Changing a minibinder for a NifU domain, one residue at a time

The target is the NIF system FeS cluster assembly NifU N-terminal domain-containing protein.

Target sequence: MIDDIYNRRILELAADIPRLGRLATPDASATAHSKLCGSTVTVDLSLDADGVTVADFAHDVKACALGQASSSLMARHVVGATAEELRAVRARMRAMLKENGPAPEGEWADLAVLEPVRDFRARHASTLLTFDAVVDALDQIAARKDSGKGAGSPEAA

Starting binder sequence: DKKEEEEALLMLLIKLLDVAAYEDKKTLEKILKWLKKALENMDSEVADFVVKAFEKWIKKRFKQ

Predicted starting complex, target first:
């Protein structure tokens, strides 16, 4: 009677999360938190010189087994992904869980293992934390580039 | 039956992983030791998986 949601693949992913820890000098860090279960995911991101491709990633994951599996999947694919790709993946995951949309495809097809979570609304927030945190970090970087040196920086001379 | 036993073993691992992020290494290693002993007499591939997955989880979280 165990639901498909808690299959062996989910447990394998949760047991073996890549890139646990923190980056020494990330381009941005963000924390996503679920009020419902108290789960917290903090991500550190660094972009390549092109300003759009993720060059490095680390995270601190304090979540239920589903949130841990979700973070495990993020960590397996995030390096080498573009900011646009990551925003699209987050949107696809949200639609899959909340609007019965199709699962991600291609490089991110592994995320389909989380599709059964759509039937468990209480688990949606925890499952999405890693995607929320990554997009938050990308938003921080984008806001800095759009603002130039305005906020908080003294003028040269 | 065997299927029911295997589902119970997987549920046990789920519950362990749900709480493990909030426990210290010493407590988790004590739990692992008792888990190994509790499951040692089970000739079950699923039991072996549960022990190995929890052991790996601890190693990944507290590695040096």
């Amino acid at each position: 009677m165990i639901d498909d949601i808690y299959n062996r693949r989910i447990l394998e992913l949760a047991a073996d999360i890549p890139r646990l820890g923190r980056l020494a000098t990330p381009d941005a860090s963000a924390t996503a938190h679920s009020k419902l279960c108290g789960s917290t995911v903090t991500v550190d991101l660094s972009l390549d010189a092109d300003g759009v491709t993720v060059a490095d990633f680390a995270h601190d994951v304090k979540a239920c087994a589903l949130g841990q599996a979700s973070s495990s999947l993020m960590a397996r694919h995030v390096v080498g992904a573009t900011a646009e790709e990551l925003r699209a993946v987050r949107a696809r995951m949200r639609a899959m869980l909340k609007e019965n949309g199709p699962a991600p495809e291609g490089e991110w097809a592994d995320l389909a293992v989380l599709e059964p979570v759509r039937d468990f609304r209480a688990r949606h927030a925890s499952t999405l934390l890693t995607f929320d945190a990554v997009v938050d970090a990308l938003d921080q970087i984008a806001a800095r580039k759009d603002s130039g040196k305005g906020a908080g920086s003294p003028e040269a001379a | 039956d065997k299927k029911e036993e295997e589902e119970a073993l997987l549920m046990l691992l789920i519950k362990l992983l749900d709480v493990a992020a909030y426990e210290d290494k010493k407590t988790l290693e004590k739990i692992l030791k008792w888990l190994k002993k509790a499951l040692e007499n089970m000739d079950s591939e699923v039991a072996d998986f549960v022990v190995k997955a929890f052991e790996k989880w601890i190693k990944k979280r507290f590695k040096q």

Every structure and binding outcome here comes from computation, and none has been measured.

Binder residue A53, in helix 3, just grazes the target's A15. Does A53F make this binder stickier? No, it is predicted to be far less sticky, and the model finds no reliable way to seat it. A phenylalanine ring is probably too large for the space facing the target's helix. The starting design remains the parent sequence, the best so far and the basis for the next step.

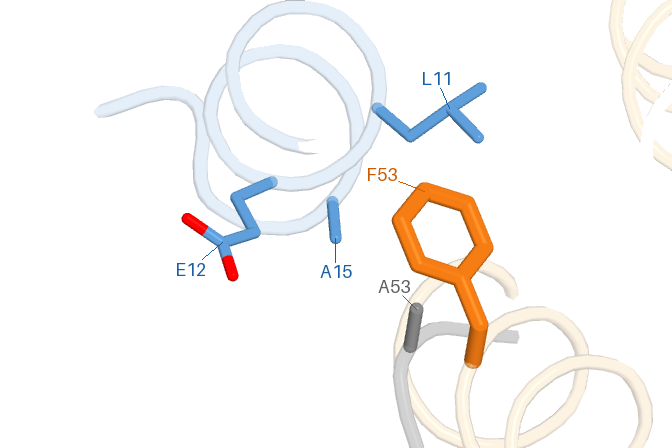
A53F beside target residues L11, E12 and A15, with the old side chain in gray, the new one in orange and the target's residues in blue. Dashes in these pictures mark polar contacts in a single prediction; only those that persist from model to model count as bonds in the text.

In helix 1, the binder's L17 hydrogen bonds through its backbone to the target's Q68. Does binding survive L17A intact? No, predicted binding weakens sharply, leaving no convincing complex. Alanine has the same backbone groups, so the likely loss is the leucine side chain, which may fill space and hold that bond in position.

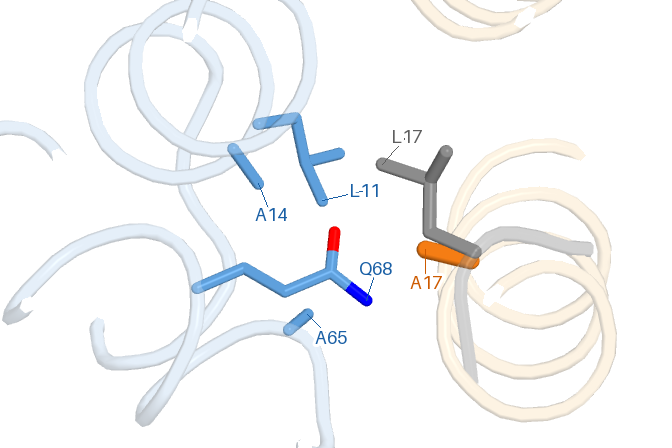
L17A with target residues L11, A14, A65 and Q68.

One turn earlier, the binder's L13 rests against the target's L11. What does L13D do to the bound state? The modelled complex is severely destabilised, and the binder's placement becomes uncertain. Aspartate prefers water, and pressing its charge against a leucine is probably costly.

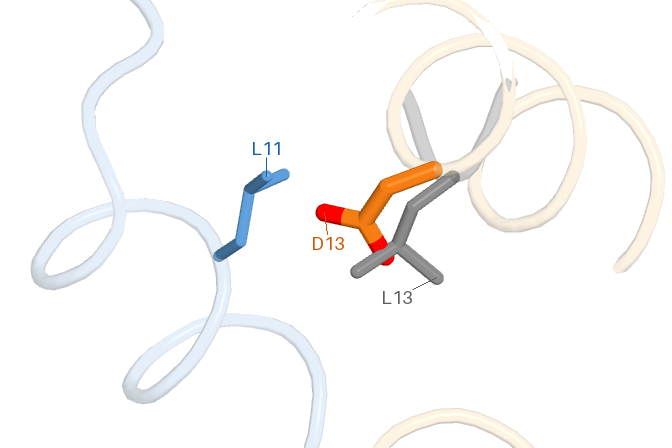
L13D laid onto the parent's pose, beside target residue L11.

The binder's R61, near the end of helix 3, hydrogen bonds to the target's Q68 and to the backbone of its V61. Does R61L favour or disfavour binding? It strongly disfavours predicted binding, and no trustworthy arrangement emerges. Leucine has neither arginine's reach nor its side-chain hydrogen bond donors, which suggests that these polar links help fasten the helix end.

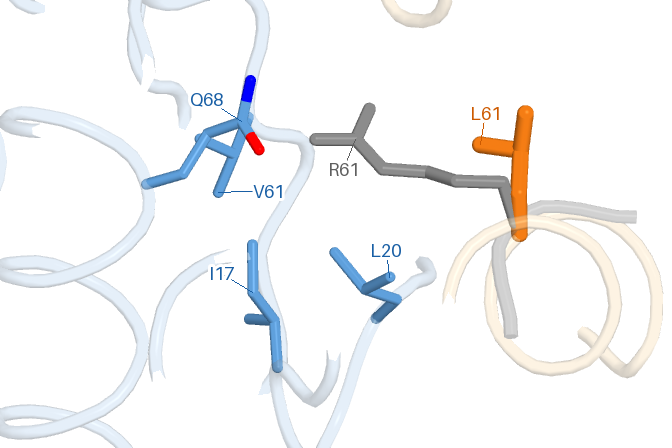
R61L with target residues I17, L20, V61 and Q68.

Also in helix 3, the binder's K56 lies against the target's D16. Is the binder stickier with K56M? No, it is predicted to be about equally sticky. Methionine only brushes the target's A15 and D16, so the lysine's charge and closer contact appear dispensable. With nothing gained, the parent sequence keeps K56.

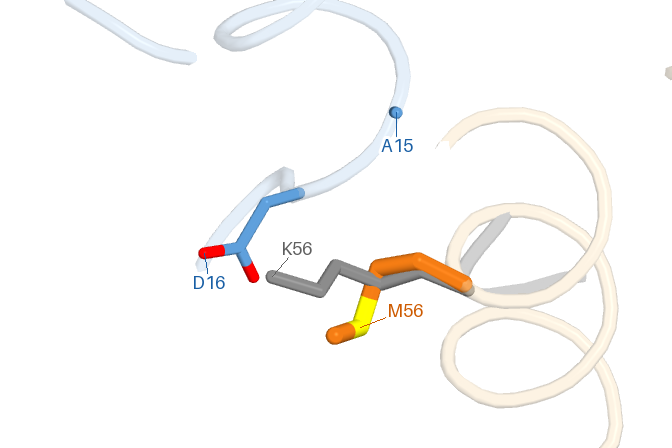
K56M with target residues A15 and D16.

The binder's D18, in helix 1, hydrogen bonds to the backbone of the target's A65. Does binding come through D18L intact? No, it is computed to be much weaker, with no dependable bound structure. Leucine is similar in size but cannot accept a hydrogen bond with its side chain, so it may leave a target backbone group covered and unpaired.

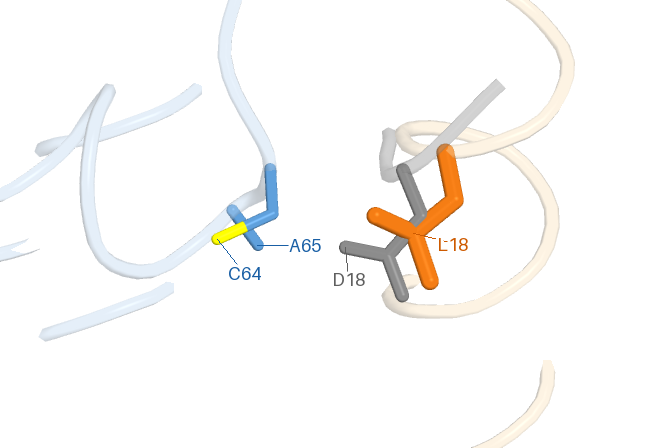
D18L laid onto the parent's pose, beside target residues C64 and A65.

This step returns to the binder's L17 and its backbone bond to the target's Q68. How does L17T affect the bound state? The prediction is a large destabilisation, and the binder has no clear position on the target. Threonine and alanine are both shorter and less hydrophobic than leucine, and together they suggest that this position needs nonpolar bulk.

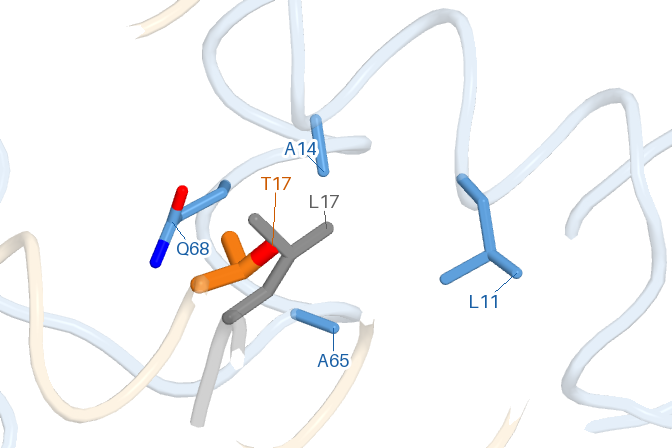
L17T with target residues L11, A14, A65 and Q68.

The binder's I14, in helix 1, nestles against the target's Y6 and L11. Does I14M work for or against binding? It strongly favours predicted binding. Methionine keeps both contacts and also reaches the target's I5. Its longer, unbranched side chain can probably follow this hydrophobic surface more closely than isoleucine can. I14M joins the parent sequence.

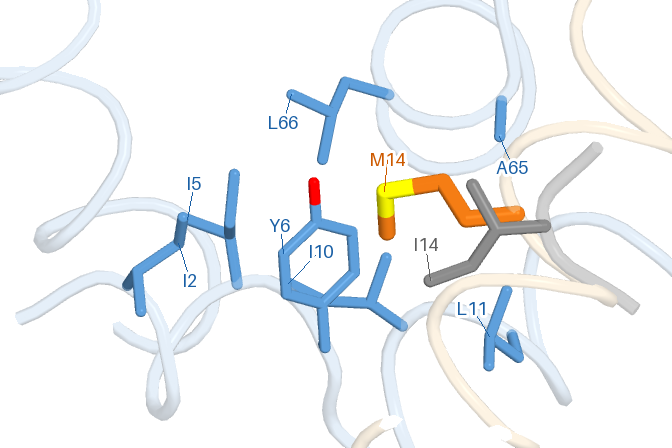
I14M with target residues I2, I5, Y6, I10, L11, A65 and L66.

In the new parent sequence, the binder's D18 forms a salt bridge with the target's R123 as well as its bond to the A65 backbone. Does D18W make the binder stickier? No, it is expected to be far less sticky, and the model cannot place it with confidence. Tryptophan can replace neither interaction and adds considerable bulk. As with leucine, the missing carboxylate is a likely cause.

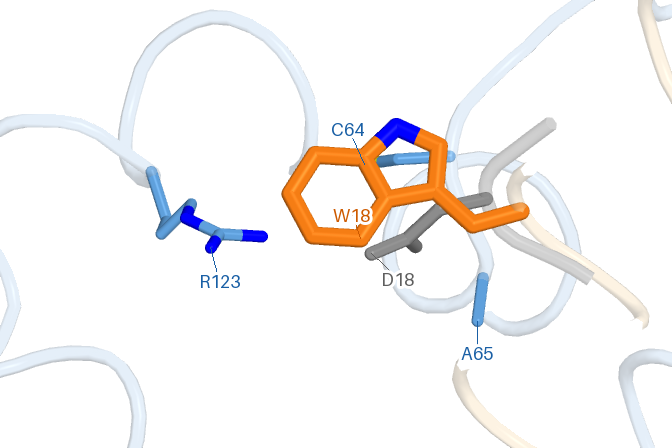
D18W with target residues C64, A65 and R123.

The binder's E45, in helix 3, makes a salt bridge with the target's R8. Does binding survive E45D? Yes, predicted binding is essentially intact. The shorter aspartate keeps the negative charge but hardly reaches R8, so a close salt bridge here seems to add little. The parent sequence retains E45.

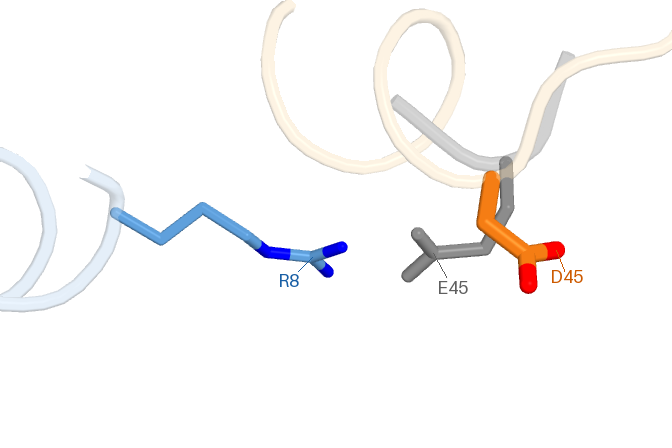
E45D with target residue R8.

Back in helix 1, the binder's L13 still leans on the target's L11. What is the impact of L13R on the bound state? It is heavily destabilised in the prediction, which offers no credible docked arrangement. Both a negative and a positive residue have now fared badly here, pointing to a need for a hydrophobic partner for L11.

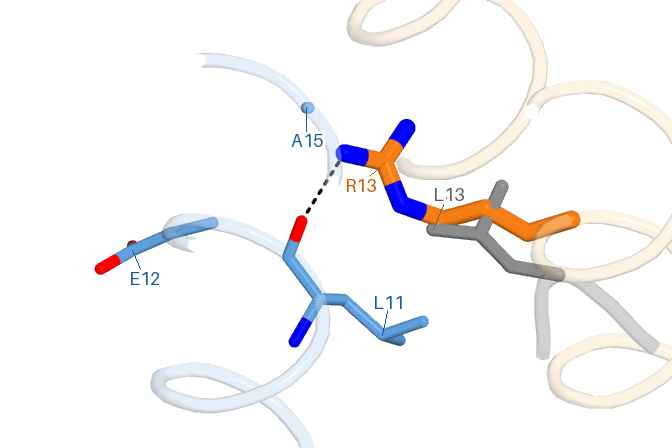
L13R with target residues L11, E12 and A15.

The binder's W57, in helix 3, covers the target's A15 and hydrogen bonds to its Q68. Does W57I favour or disfavour binding? It disfavours computed binding by a wide margin. Isoleucine still meets A15 but cannot make the hydrogen bond. Contacts change in helix 1 too: the binder's L17 gains the target's A14 and A15, while binder residues M11, M14 and D18 lose their links to target residues Y6, L11 and R123, respectively. The large indole ring may help set how the whole binder sits.

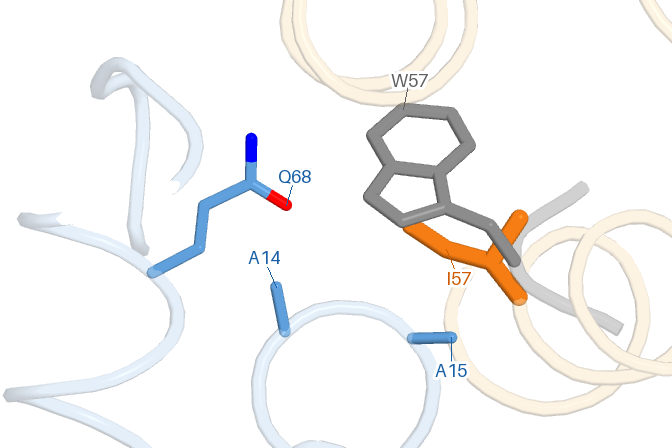
W57I with target residues A14, A15 and Q68.

The binder's A53 still makes only glancing contact with the target's A15. Is the binder stickier with A53T? Yes, it is predicted to be stickier. Threonine lightly touches the target's L11 as well as A15. Elsewhere, the binder's E7 comes to rest on the target's I2, and the binder's K60 stops packing against the target's D16. Threonine may fill a gap too small for phenylalanine, although such light contacts do not fully explain the gain. A53T is carried forward alongside I14M.

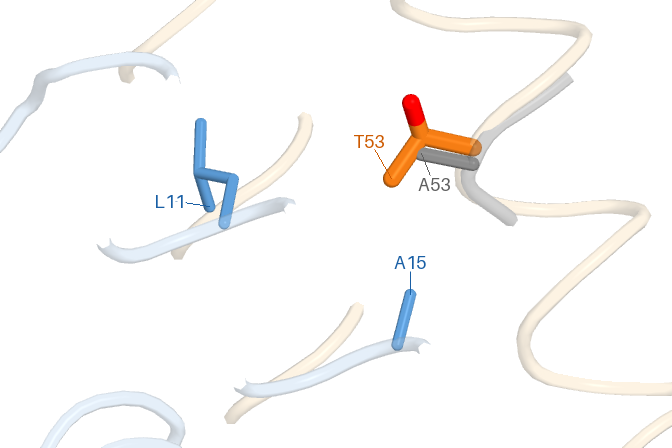
A53T with target residues L11 and A15.

The binder's F49, in helix 3, spreads across the target's R8, L11 and E12. Does binding stay intact with F49E? No, it weakens greatly in the prediction. Glutamate forms a salt bridge with R8, but gives up the ring's packing and sits near the like charge of E12. The binder also loses E45's bridge to R8 and R61's bond to the target's Q68, while its M14 and W57 gain packing on the target's A65 and Q68, respectively. The new contacts apparently cannot make up for the lost ones and the repulsion.

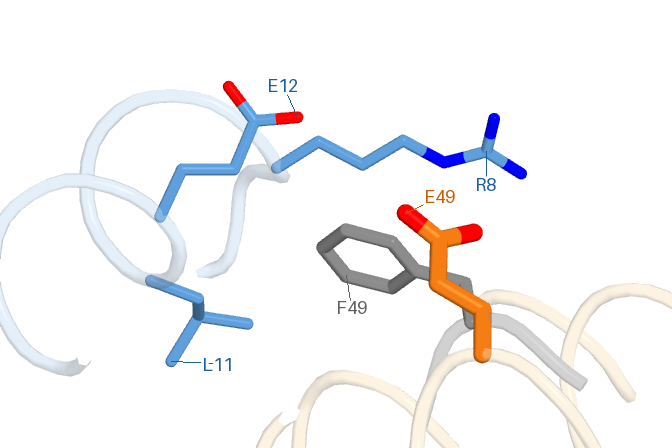
F49E with target residues R8, L11 and E12.

Early in helix 1, the binder's E7 sits against the target's I2. How does the bound state respond to E7A? Its predicted stability is about unaltered. Alanine also touches I2, suggesting that this contact needs neither glutamate's length nor its charge. E7 stays in the parent sequence.

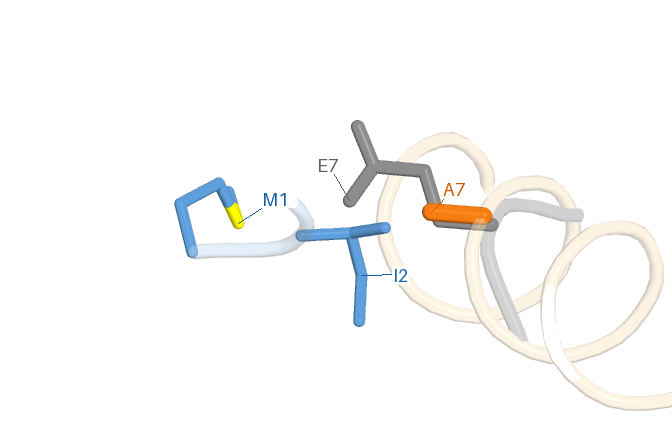
E7A with target residues M1 and I2.

The binder's A21, late in helix 1, packs against K62 in a target loop. Does A21P favour or disfavour binding? It favours predicted binding, and the parent sequence takes it up. Proline meets the same K62, so the contacts alone do not explain the improvement. Proline often disrupts helices, but near this helix's end its rigid ring may set a local shape that suits the loop.

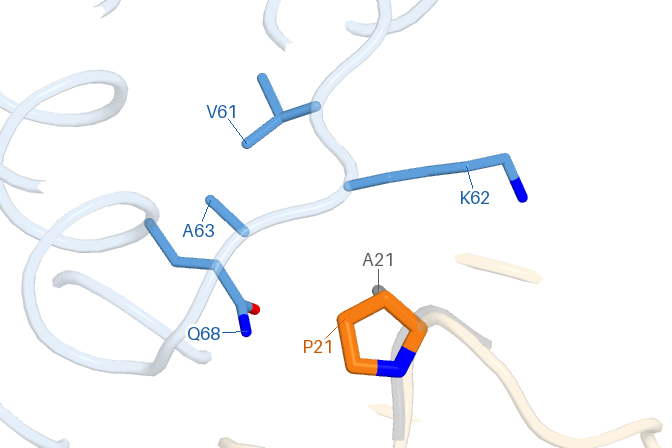
A21P with target residues V61, K62, A63 and Q68.

The best design in the series is I14M+A21P+A53T. Its predicted binding is far better than that of the starting design, and its interface is modelled with confidence.

Final binder sequence: DKKEEEEALLMLLMKLLDVAPYEDKKTLEKILKWLKKALENMDSEVADFVVKTFEKWIKKRFKQ

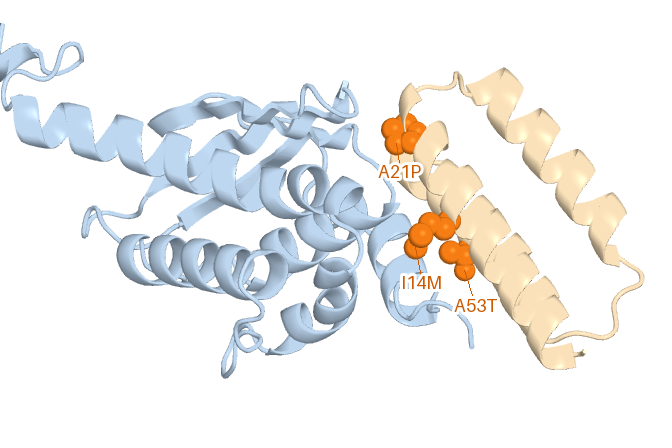
The whole final complex, with the target in pale blue, the binder in pale orange and the side chains changed by I14M+A21P+A53T as orange spheres.

For this target, the predictions favour a hydrophobic cover over its L11 and nearby I5 and Y6, supplied by binder residues L10, M11, L13, M14 and F49. Among the residues tried, leucine does best at 13, flexible methionine at 14 and aromatic phenylalanine at 49. Binder position 17 also favours the bulk of leucine, position 53 a modest threonine, and position 21 a proline against the target's K62.

Around that patch, the predictions favour specific polar partners: aspartate at binder position 18 for the target's A65 backbone and R123, tryptophan at 57 for its A15 and Q68, and arginine at 61 for its V61 backbone and Q68. Binder positions 7, 45 and 56 look more forgiving, each tolerating the one change tried. To preserve predicted binding, avoid a charge at 13, an acid at 49, a short side chain at 17, a large ring at 53, and hydrophobic replacements that remove the hydrogen bonds at 18, 57 or 61.